# Binder mutations against a putative acetyltransferase

The target is a putative acetyltransferase.

Target sequence: MFHLRQANSADLLRNYEIWRTAVEATHHFLDAANRETIGKMVAEEYLPNAEFTVAVDDHDLPHAFLGTTEHHMDALFVHADSRGMGLGRLLLDSFRAGKDAVTVDVNEQNPDATGFYERLGFKVTSRSELDDQGRPYPILHLRWDRPKG

Starting binder: DRELFELVRRFFRFFFRFGGDPDDLFDFLFRFFFRLRRFFGRRQRRRFRRLRRRFRRSRNRRNISGMIEAIRELLKVIRE

This is the structural model for those sequences.
């Protein structure tokens, strides 16, 4: 029912909507003006500069996207209405194909995200306890290595 | 350039993971703005100073949207 393709400029508004619905549960504290301004930066600075793969339905409508830089996953977002359909795994499997290793960072306080990646073969390799501001903002650094043999 | 993209990527990864404390966002935006200074050449120095004044005014008024807008413009100038 879903298949993958490279994002194109026609997907921009839809991918923004995917991002918006996906972050609502975790970034609800940003007011509408701040979300709009961040959204402009996403559209202007992030989306054009990162490789994107989208998962689309039979009508060619994206329901999820994966943004990457080389072998690192910058962002994996699934439209809120399409959660639980295996779209995150579908995108991740495509990204890992042909690579010996990939990485992703997860907020330690988000165990659902950590659990998702661990079930898909990622392992925690290190932890950053403090951010640049000296605040307790722990980040888990996860790595997947292609199984040998 | 690669160094700039890495910095921008870290910026967005913060927003994608951000937990919603306004003081954390405020401090992050302040630090990010000044990390971008090294990407300015002498031809852009006057524009950087103008954007810095705008950013500081927004910061003094606790106007997060204004701070983000100043960062947006700064990134556009760097790419020119």
């Amino acid at each position: 029912m879903f298949h993958l393709r490279q994002a194109n400029s026609a997907d921009l508004l839809r991918n923004y909507e995917i991002w918006r619905t996906a972050v609502e549960a975790t970034h609800h504290f940003l007011d509408a003006a701040n979300r709009e301004t961040i959204g402009k930066m996403v559209a202007e600075e992030y989306l054009p500069n990162a490789e994107f793969t989208v998962a689309v339905d039979d009508h060619d409508l994206p329901h999820a996207f994966l943004g990457t830089t080389e072998h690192h996953m910058d962002a994996l977002f699934v439209h809120a209405d399409s959660r639980g359909m295996g779209l995150g795994r579908l995108l991740l499997d495509s990204f890992r194909a042909g690579k010996d290793a990939v990485t992703v960072d997860v907020n330690e306080q988000n165990p659902d995200a950590t659990g998702f990646y661990e079930r898909l073969g990622f392992k925690v390799t290190s932890r950053s306890e403090l951010d640049d501001q000296g605040r307790p903002y722990p980040i888990l650094h996860l790595r997947w290595d292609r199984p040998k043999g | 350039d690669r160094e700039l993209f890495e910095l921008v990527r870290r910026f967005f990864r913060f927003f994608f993971r951000f937990g919603g404390d306004p003081d954390d966002l405020f401090d992050f935006l302040f630090r990010f703005f000044f990390r971008l200074r090294r990407f300015f050449g002498r031809r852009q120095r006057r524009r950087f100073r103008r954007l810095r004044r705008r950013f500081r005014r927004s910061r003094n008024r606790r106007n997060i949207s204004g701070m983000i807008e100043a960062i947006r413009e700064l990134l556009k100038v760097i790419r020119e």

Every structure and outcome here is computed, so any claim about binding is a prediction, not a measurement.

## Contacts around target His27, Asp74 and Arg135

Q: The parent, meaning the best design so far, is initially the starting binder. Its Phe18 makes a backbone hydrogen bond with target His27, Asp27 pairs with target Arg135, and Arg72 and Leu75 together cover target Lys40, Met41, Glu44 and Glu45. What follows from Phe18 to Tyr, Asp27 to Glu, Arg72 to Asp and Leu75 to Gly?

A: The design ranks worse, with no reliable placement on the target. Asp72 may repel target Glu44, and glycine tends to loosen helices, but neither mutation is tested alone.

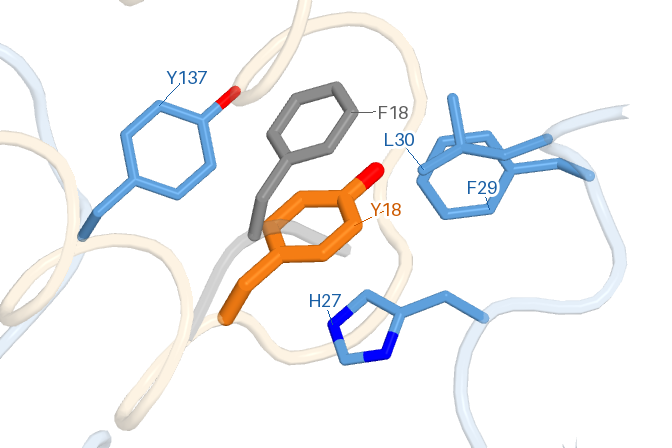
Phe18 to Tyr near target His27, Phe29, Leu30 and Tyr137, with the old side chain gray, the new one orange and target residues blue. Dashes in these pictures mark polar contacts in a single prediction; the text counts only contacts that most of the models share.

Q: Binder Asp21, in the loop after the first helix, has no lasting target contact. How does Asp21 to Met fare?

A: It ranks far worse, and its position becomes uncertain. The contacts do not explain why; perhaps this loop prefers a small polar residue.

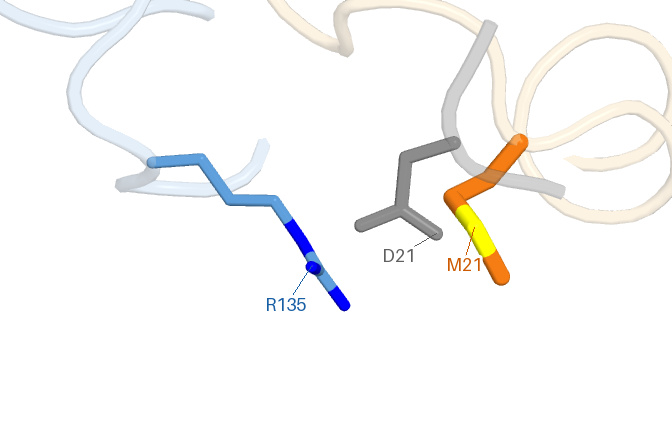
Asp21 to Met, laid onto the parent's pose, with target Arg135.

Q: Binder Phe5 rests on target Asn49, Arg9 pairs with target Asp74, Ile71 meets target Met41, and Lys76 grazes target Glu44. What about Phe5 to Leu, Arg9 to Glu, Ile71 to Gln and Lys76 to Gln?

A: The result ranks far worse and has no dependable pose. Glu9 is a plausible culprit, since it replaces a salt bridge partner with an acid facing another acid.

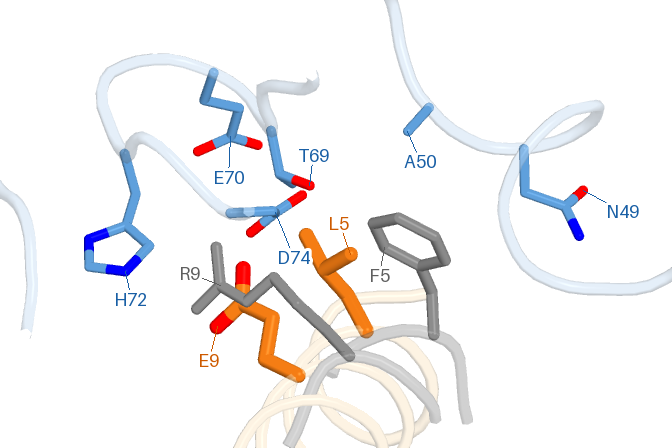
Arg9 to Glu and Phe5 to Leu, laid onto the parent's pose, near target Asn49, Thr69 and Asp74.

Q: In the first helix, binder Phe15 lies against target Ile38 and bonds to target His27 through the backbone. What does Phe15 to Gln do?

A: It ranks worse, leaving the binding mode unresolved. A polar amide probably suits Ile38 less well than a hydrophobic side chain.

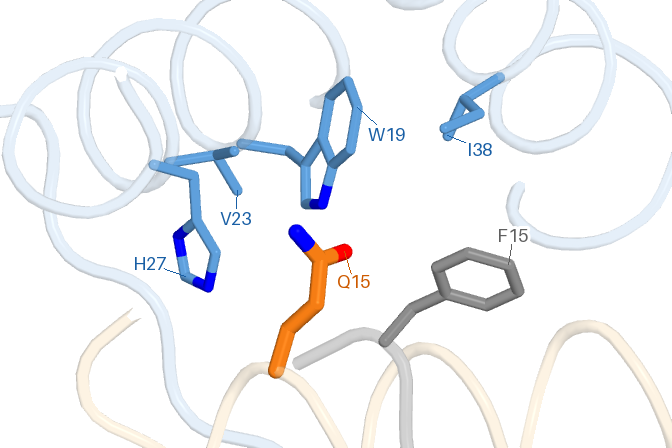
Phe15 to Gln among target Trp19, Val23, His27 and Ile38.

Q: Binder Asp24 and Asp27 both pair with target Arg135, while Ile71 and Leu75 touch target Met41 and Glu45 respectively. What comes of Asp24 to Asn, Asp27 to Ser, Ile71 to Leu and Leu75 to Gly?

A: This design ranks far worse, without a trustworthy pose. Removing both acids from Arg135 may be costly, though the helical glycine could also contribute.

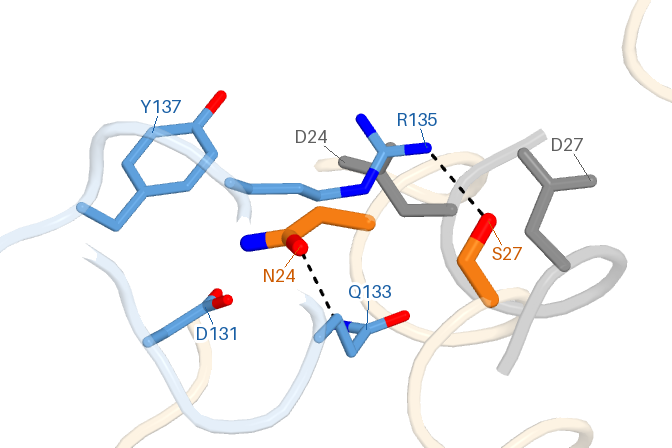
Asp24 to Asn and Asp27 to Ser near target Asp131, Gln133, Arg135 and Tyr137.

Q: In the binder's second helix, Asp24 pairs with target Arg135, Arg31 brushes target Gln133, and Arg35 has no regular partner. In the fourth, Ser65 makes a backbone hydrogen bond with target Asn34. How do Asp24 to Glu, Arg31 to Asp, Arg35 to Glu and Ser65 to Asn fare?

A: The design ranks far better and becomes the parent. Asp31 now pairs with target Arg135. Glu24 reaches target Asn107 and Tyr137, despite the like charge of target Asp131 nearby, and Glu35 just reaches Gln133. Asn65 keeps the backbone bond, meets target Ala33 and hydrogen bonds to target Thr37. Presenting acids instead of arginines toward Arg135 probably helps, but the credit belongs to the set.

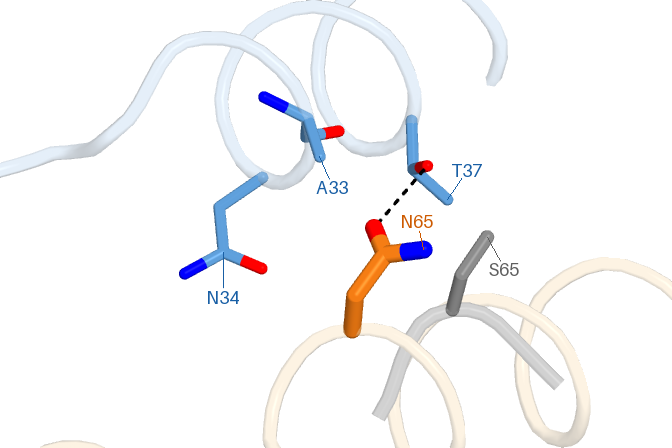
Ser65 to Asn beside target Ala33, Asn34 and Thr37.

## The first helix and the loop after it

Q: Binder Phe12 nestles against target Met41, Val42 and Tyr46. What is the effect of Phe12 to Glu?

A: It ranks far worse. Glu12 keeps only Tyr46 of those partners and sits near target Asp74. This mostly nonpolar site likely needs a hydrophobic group, and the acid adds repulsion.

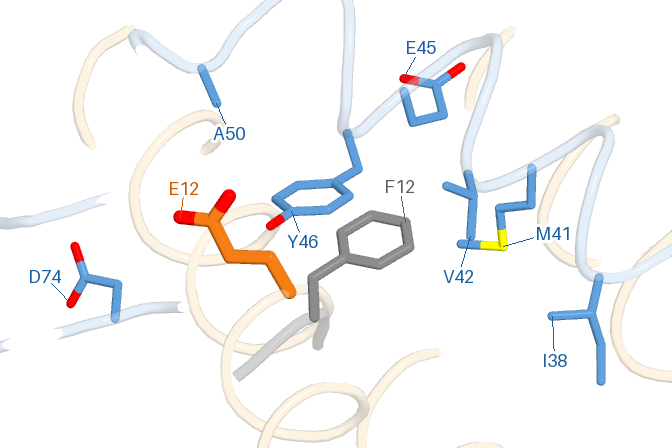
Phe12 to Glu among target Met41, Val42, Tyr46 and Asp74.

Q: Binder Phe11 touches target Met41. Arg17 lies along target Asp105, Val106 and Ile139 and hydrogen bonds to target Asn107, while Gly19 skims target Phe29 and the Asn107 region. What about Phe11 to His, Arg17 to Lys and Gly19 to Tyr?

A: Together they rank far worse, and no clear pose emerges. Histidine is more polar, lysine offers fewer hydrogen bonds, and tyrosine may crowd the loop; any could matter.

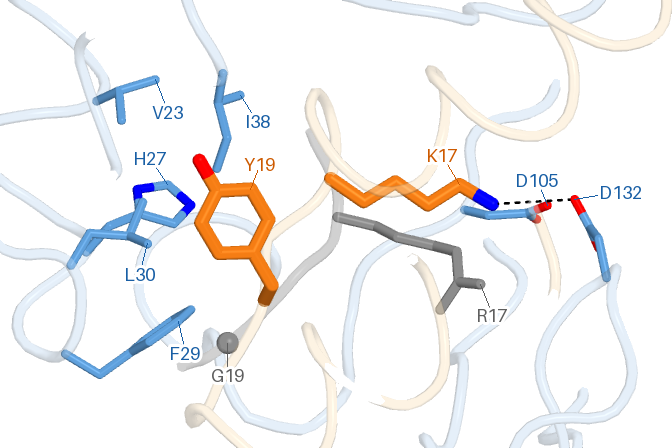
Arg17 to Lys and Gly19 to Tyr near target His27, Phe29, Leu30 and Asp105.

Q: Binder Gly20 grazes target Phe29, Glu69 hydrogen bonds to target Thr37, and Leu75 leans on target Glu45. Where do Gly20 to Pro, Glu69 to Leu and Leu75 to Met rank?

A: Far worse than the parent. Pro20 rests on Phe29 and Met75 adds target Met41, but Leu69 touches Thr37 without the hydrogen bond. That loss or a stiffer loop may outweigh the extra packing.

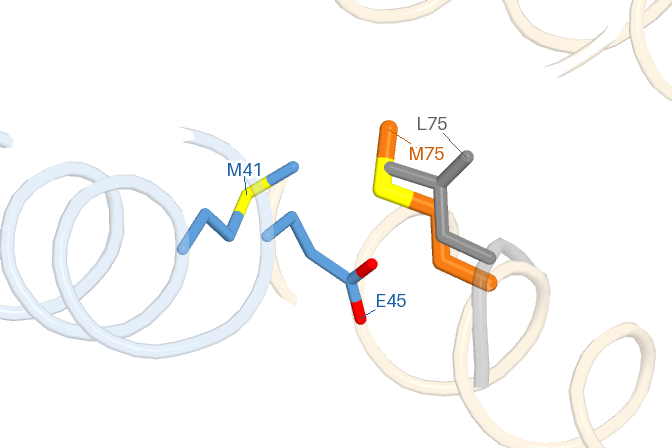
Leu75 to Met beside target Met41 and Glu45.

## The fourth helix and the target's strands

Q: Binder Glu69 both touches and hydrogen bonds to target Thr37 from within a helix. What does Glu69 to Pro do alone?

A: The design ranks far worse. Pro69 contacts target Asn34 instead. Like leucine, proline cannot supply the side-chain bond to Thr37, and it may also distort the helix.

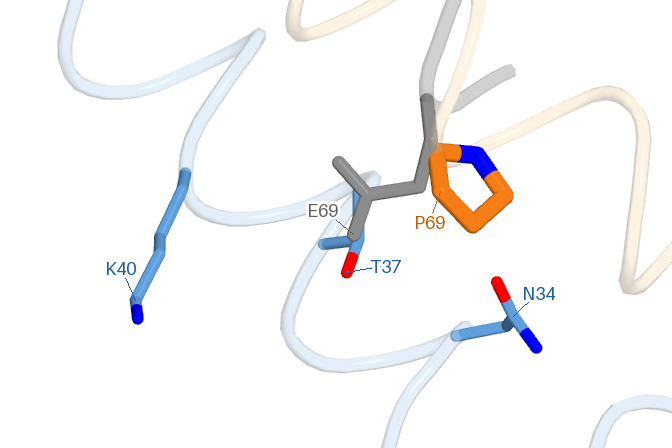
Glu69 to Pro near target Asn34, Thr37 and Lys40.

Q: Binder Leu25 lightly touches target Leu30. Arg72 covers target Lys40 and Met41 and pairs with target Glu44, and Arg79 pairs with target Glu45. What follows from Leu25 to Ala, Arg72 to Glu and Arg79 to Asn?

A: The combination ranks far worse, and the binder shifts. Ala25 meets target Phe29, Glu72 moves to target Ile38, and Asn79 only brushes Met41. Both salt bridges are gone, suggesting that they help align this helix.

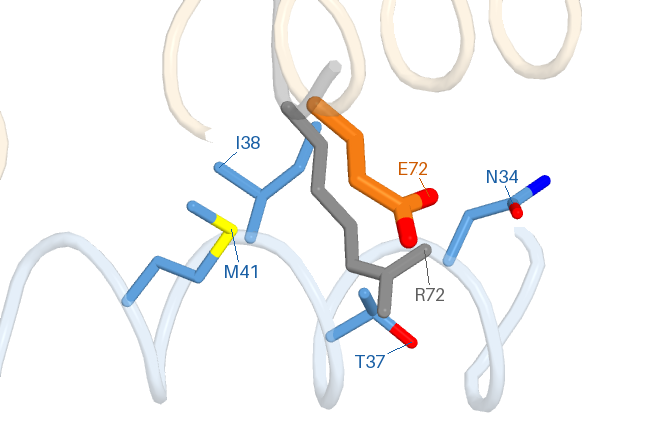
Arg72 to Glu, with the parent laid onto the new pose, near target Asn34, Thr37, Ile38 and Met41.

Q: Binder Gly19 and Asp21 both graze target Gln109, Asn65 hydrogen bonds to target Thr37, and Lys76 pairs with target Glu44. How do Gly19 to Asn, Asp21 to Asn, Asn65 to Leu and Lys76 to Arg fare?

A: They rank worse. Asn19 gains a hydrogen bond to Gln109 and Asn21 keeps its light contacts, but Leu65 cannot bond to Thr37 and Arg76 loses Glu44. Those polar losses may outweigh the gain.

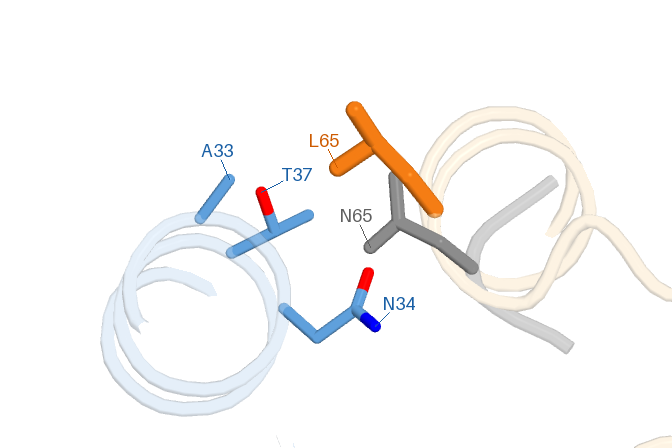
Asn65 to Leu beside target Ala33, Asn34 and Thr37.

Q: Binder Arg13 reaches the target's strands, touching His72, hydrogen bonding to Thr69 and pairing with Asp74. What about Arg13 to His?

A: This mutation ranks worse. His13 merely rests on Asp74. Being shorter and mostly neutral, histidine probably cannot replace arginine's reach and charge.

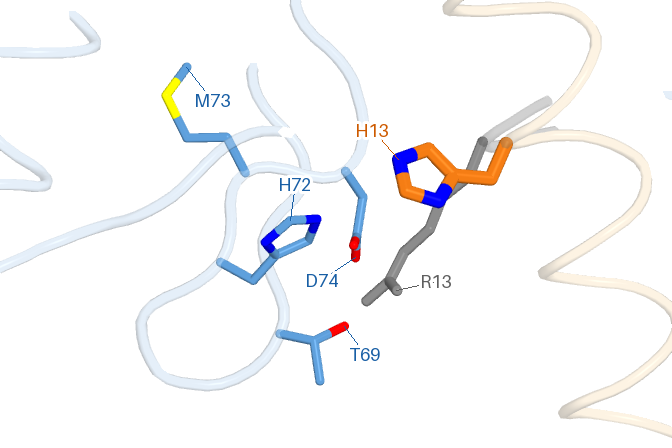
Arg13 to His near target Thr69, His72, Met73 and Asp74.

Q: Binder Phe5 covers target Asn49 and Ala50, Gly19 skims target Gln109, Asn65 bonds to target Thr37, and Arg72 pairs with target Glu44. What comes of Phe5 to Arg, Gly19 to Asn, Asn65 to Leu and Arg72 to Tyr?

A: The design ranks far worse. Arg5 finds no lasting partner, Asn19 makes only faint contacts, and Leu65 again lacks the Thr37 bond. Tyr72 retains packing but exchanges the salt bridge for a hydrogen bond. Weaker polar contacts along the fourth helix are one possible cause.

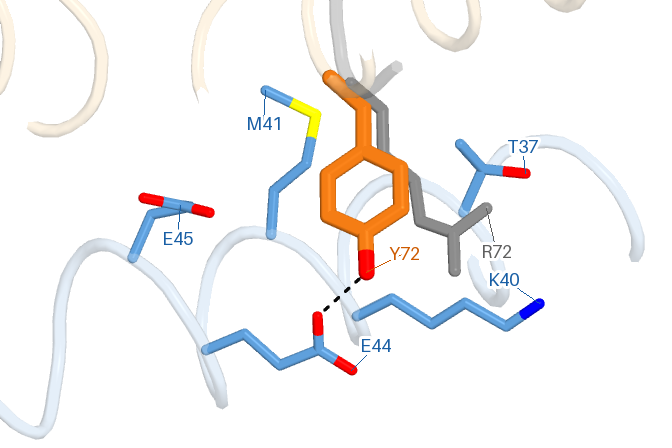
Arg72 to Tyr beside target Lys40, Met41 and Glu44.

Q: In that same helix, binder Ile68 sits against target Asn34, Thr37 and Ile38. How does Ile68 to Leu compare?

A: It ranks better and is carried forward as the parent. Leu68 touches the same residues, so the contacts offer no explanation. Leucine's different branching may fit more comfortably, and it generally favors helices more than isoleucine does.

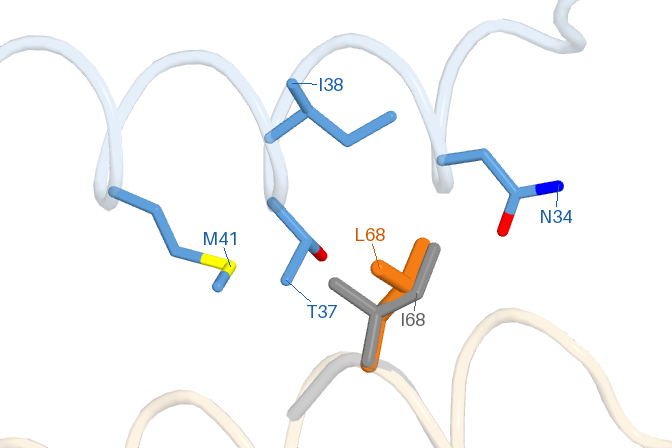
Ile68 to Leu against target Asn34, Thr37, Ile38 and Met41.

## The rim and the hydrophobic center

Q: Binder Leu4, Arg37 and Asn60 have no consistent target contacts. What do Leu4 to Tyr, Arg37 to Lys and Asn60 to Arg achieve?

A: The design ranks about the same, so the parent stays. Tyr4 hydrogen bonds to target Glu45, while the others remain unengaged. A bond at the rim may add little because water competes for it.

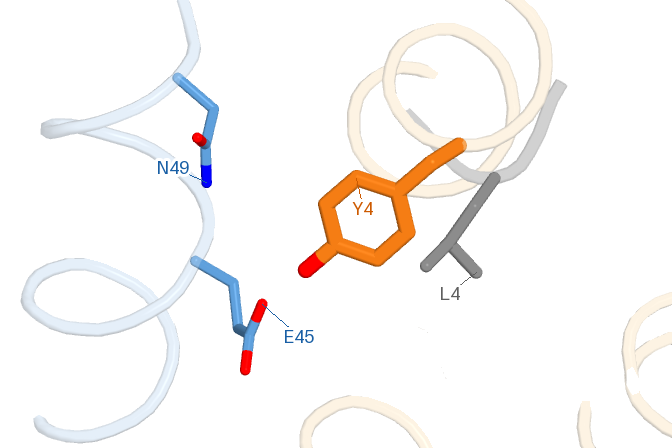
Leu4 to Tyr near target Glu45 and Asn49.

Q: Binder Phe16 spans target Asp74, Ala75, Leu76 and Phe77. Asp31 pairs with target Arg135, Ile64 meets target Asn34, and Ile71 grazes target Met41. What about Phe16 to Ile, Asp31 to Glu, Ile64 to Met and Ile71 to Val?

A: This set ranks far worse. Ile16 retains only Ala75 and Phe77, and Glu31 loses the salt bridge, while Met64 and Val71 keep their predecessors' contacts. An underfilled pocket and the lost charge pair are the likeliest causes.

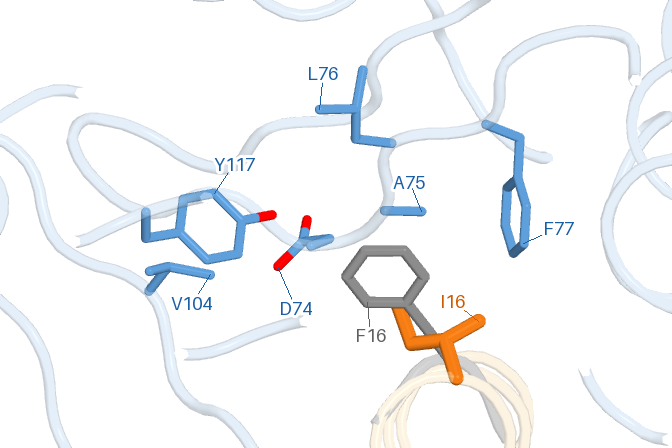
Phe16 to Ile near target Asp74, Ala75, Leu76 and Phe77.

Q: Binder Phe5 covers target Asn49 and Ala50, Phe15 meets target Ile38 and has a backbone bond with target His27, and Asp21 brushes target Gln109 and Tyr137. How do Phe5 to Arg, Phe15 to Ile and Asp21 to Asn fare?

A: The design ranks better and replaces the parent. Arg5 has no lasting contact and Asn21 keeps the light ones. Ile15 loses the His27 bond but stays on Ile38, and binder Phe16 gains target Tyr46. Unlike glutamine, isoleucine keeps position 15 hydrophobic, perhaps letting the helix settle differently. No single mutation can claim the gain, and Arg5 and Asn21 each also appear in a design that ranks below its parent.

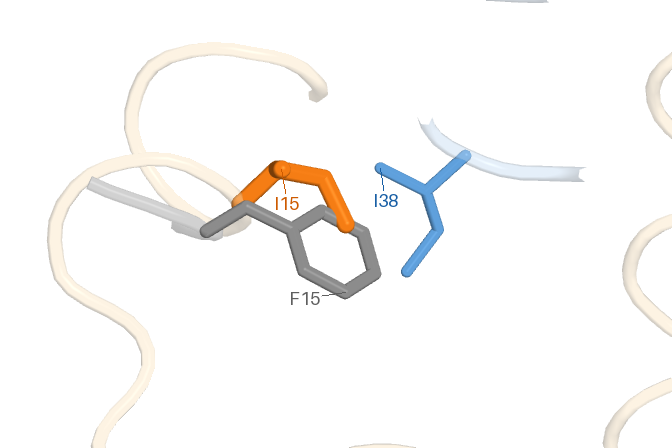
Phe15 to Ile beside target Ile38.

## What the target wants

That last design is the best overall. It ranks far better than the start and has a confidently predicted interface.

Final binder: DRELRELVRRFFRFIFRFGGNPDELFDFLFDFFFELRRFFGRRQRRRFRRLRRRFRRSRNRRNINGMLEAIRELLKVIRE

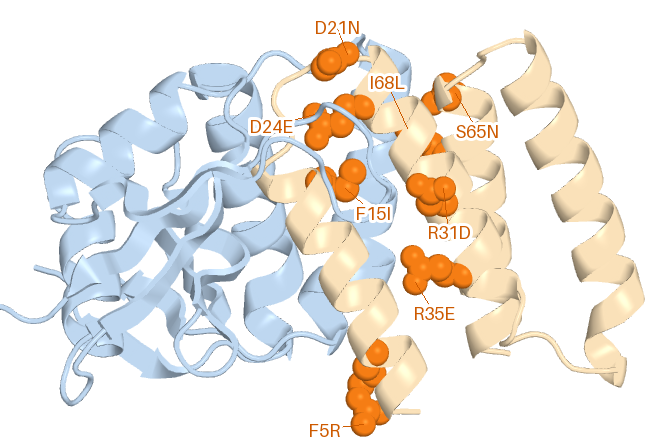
The final complex, with the target pale blue, the binder pale orange and side chains that differ from the start as orange spheres.

The predictions favor a hydrophobic center on the binder's first helix: Phe12 against target Met41, Val42 and Tyr46, Phe16 against target Trp19, Tyr46, Ala75 and Phe77, and nonpolar residues at 11 and 15. Binder Leu68 joins Ile15 on target Ile38, where leucine is preferred to isoleucine at 68.

Around this center, they favor complementary charges: binder Arg13 for target Asp74, Arg72 and Arg79 for target Glu44 and Glu45, and Asp27 and Asp31 for target Arg135. Binder Asn65 and Glu69 supply hydrogen bonds to target Thr37, and Glu24 bonds to target Asn107. The evidence is most direct at 12, 13, 15, 68 and 69, each changed alone; the other positions named here change only in combinations.

The predictions discourage an acid at binder position 12, glutamine at 15, histidine at 13, methionine at 21 and proline at 69. Less certainly, they also discourage trading salt bridges or the bonds to target Thr37 for extra packing.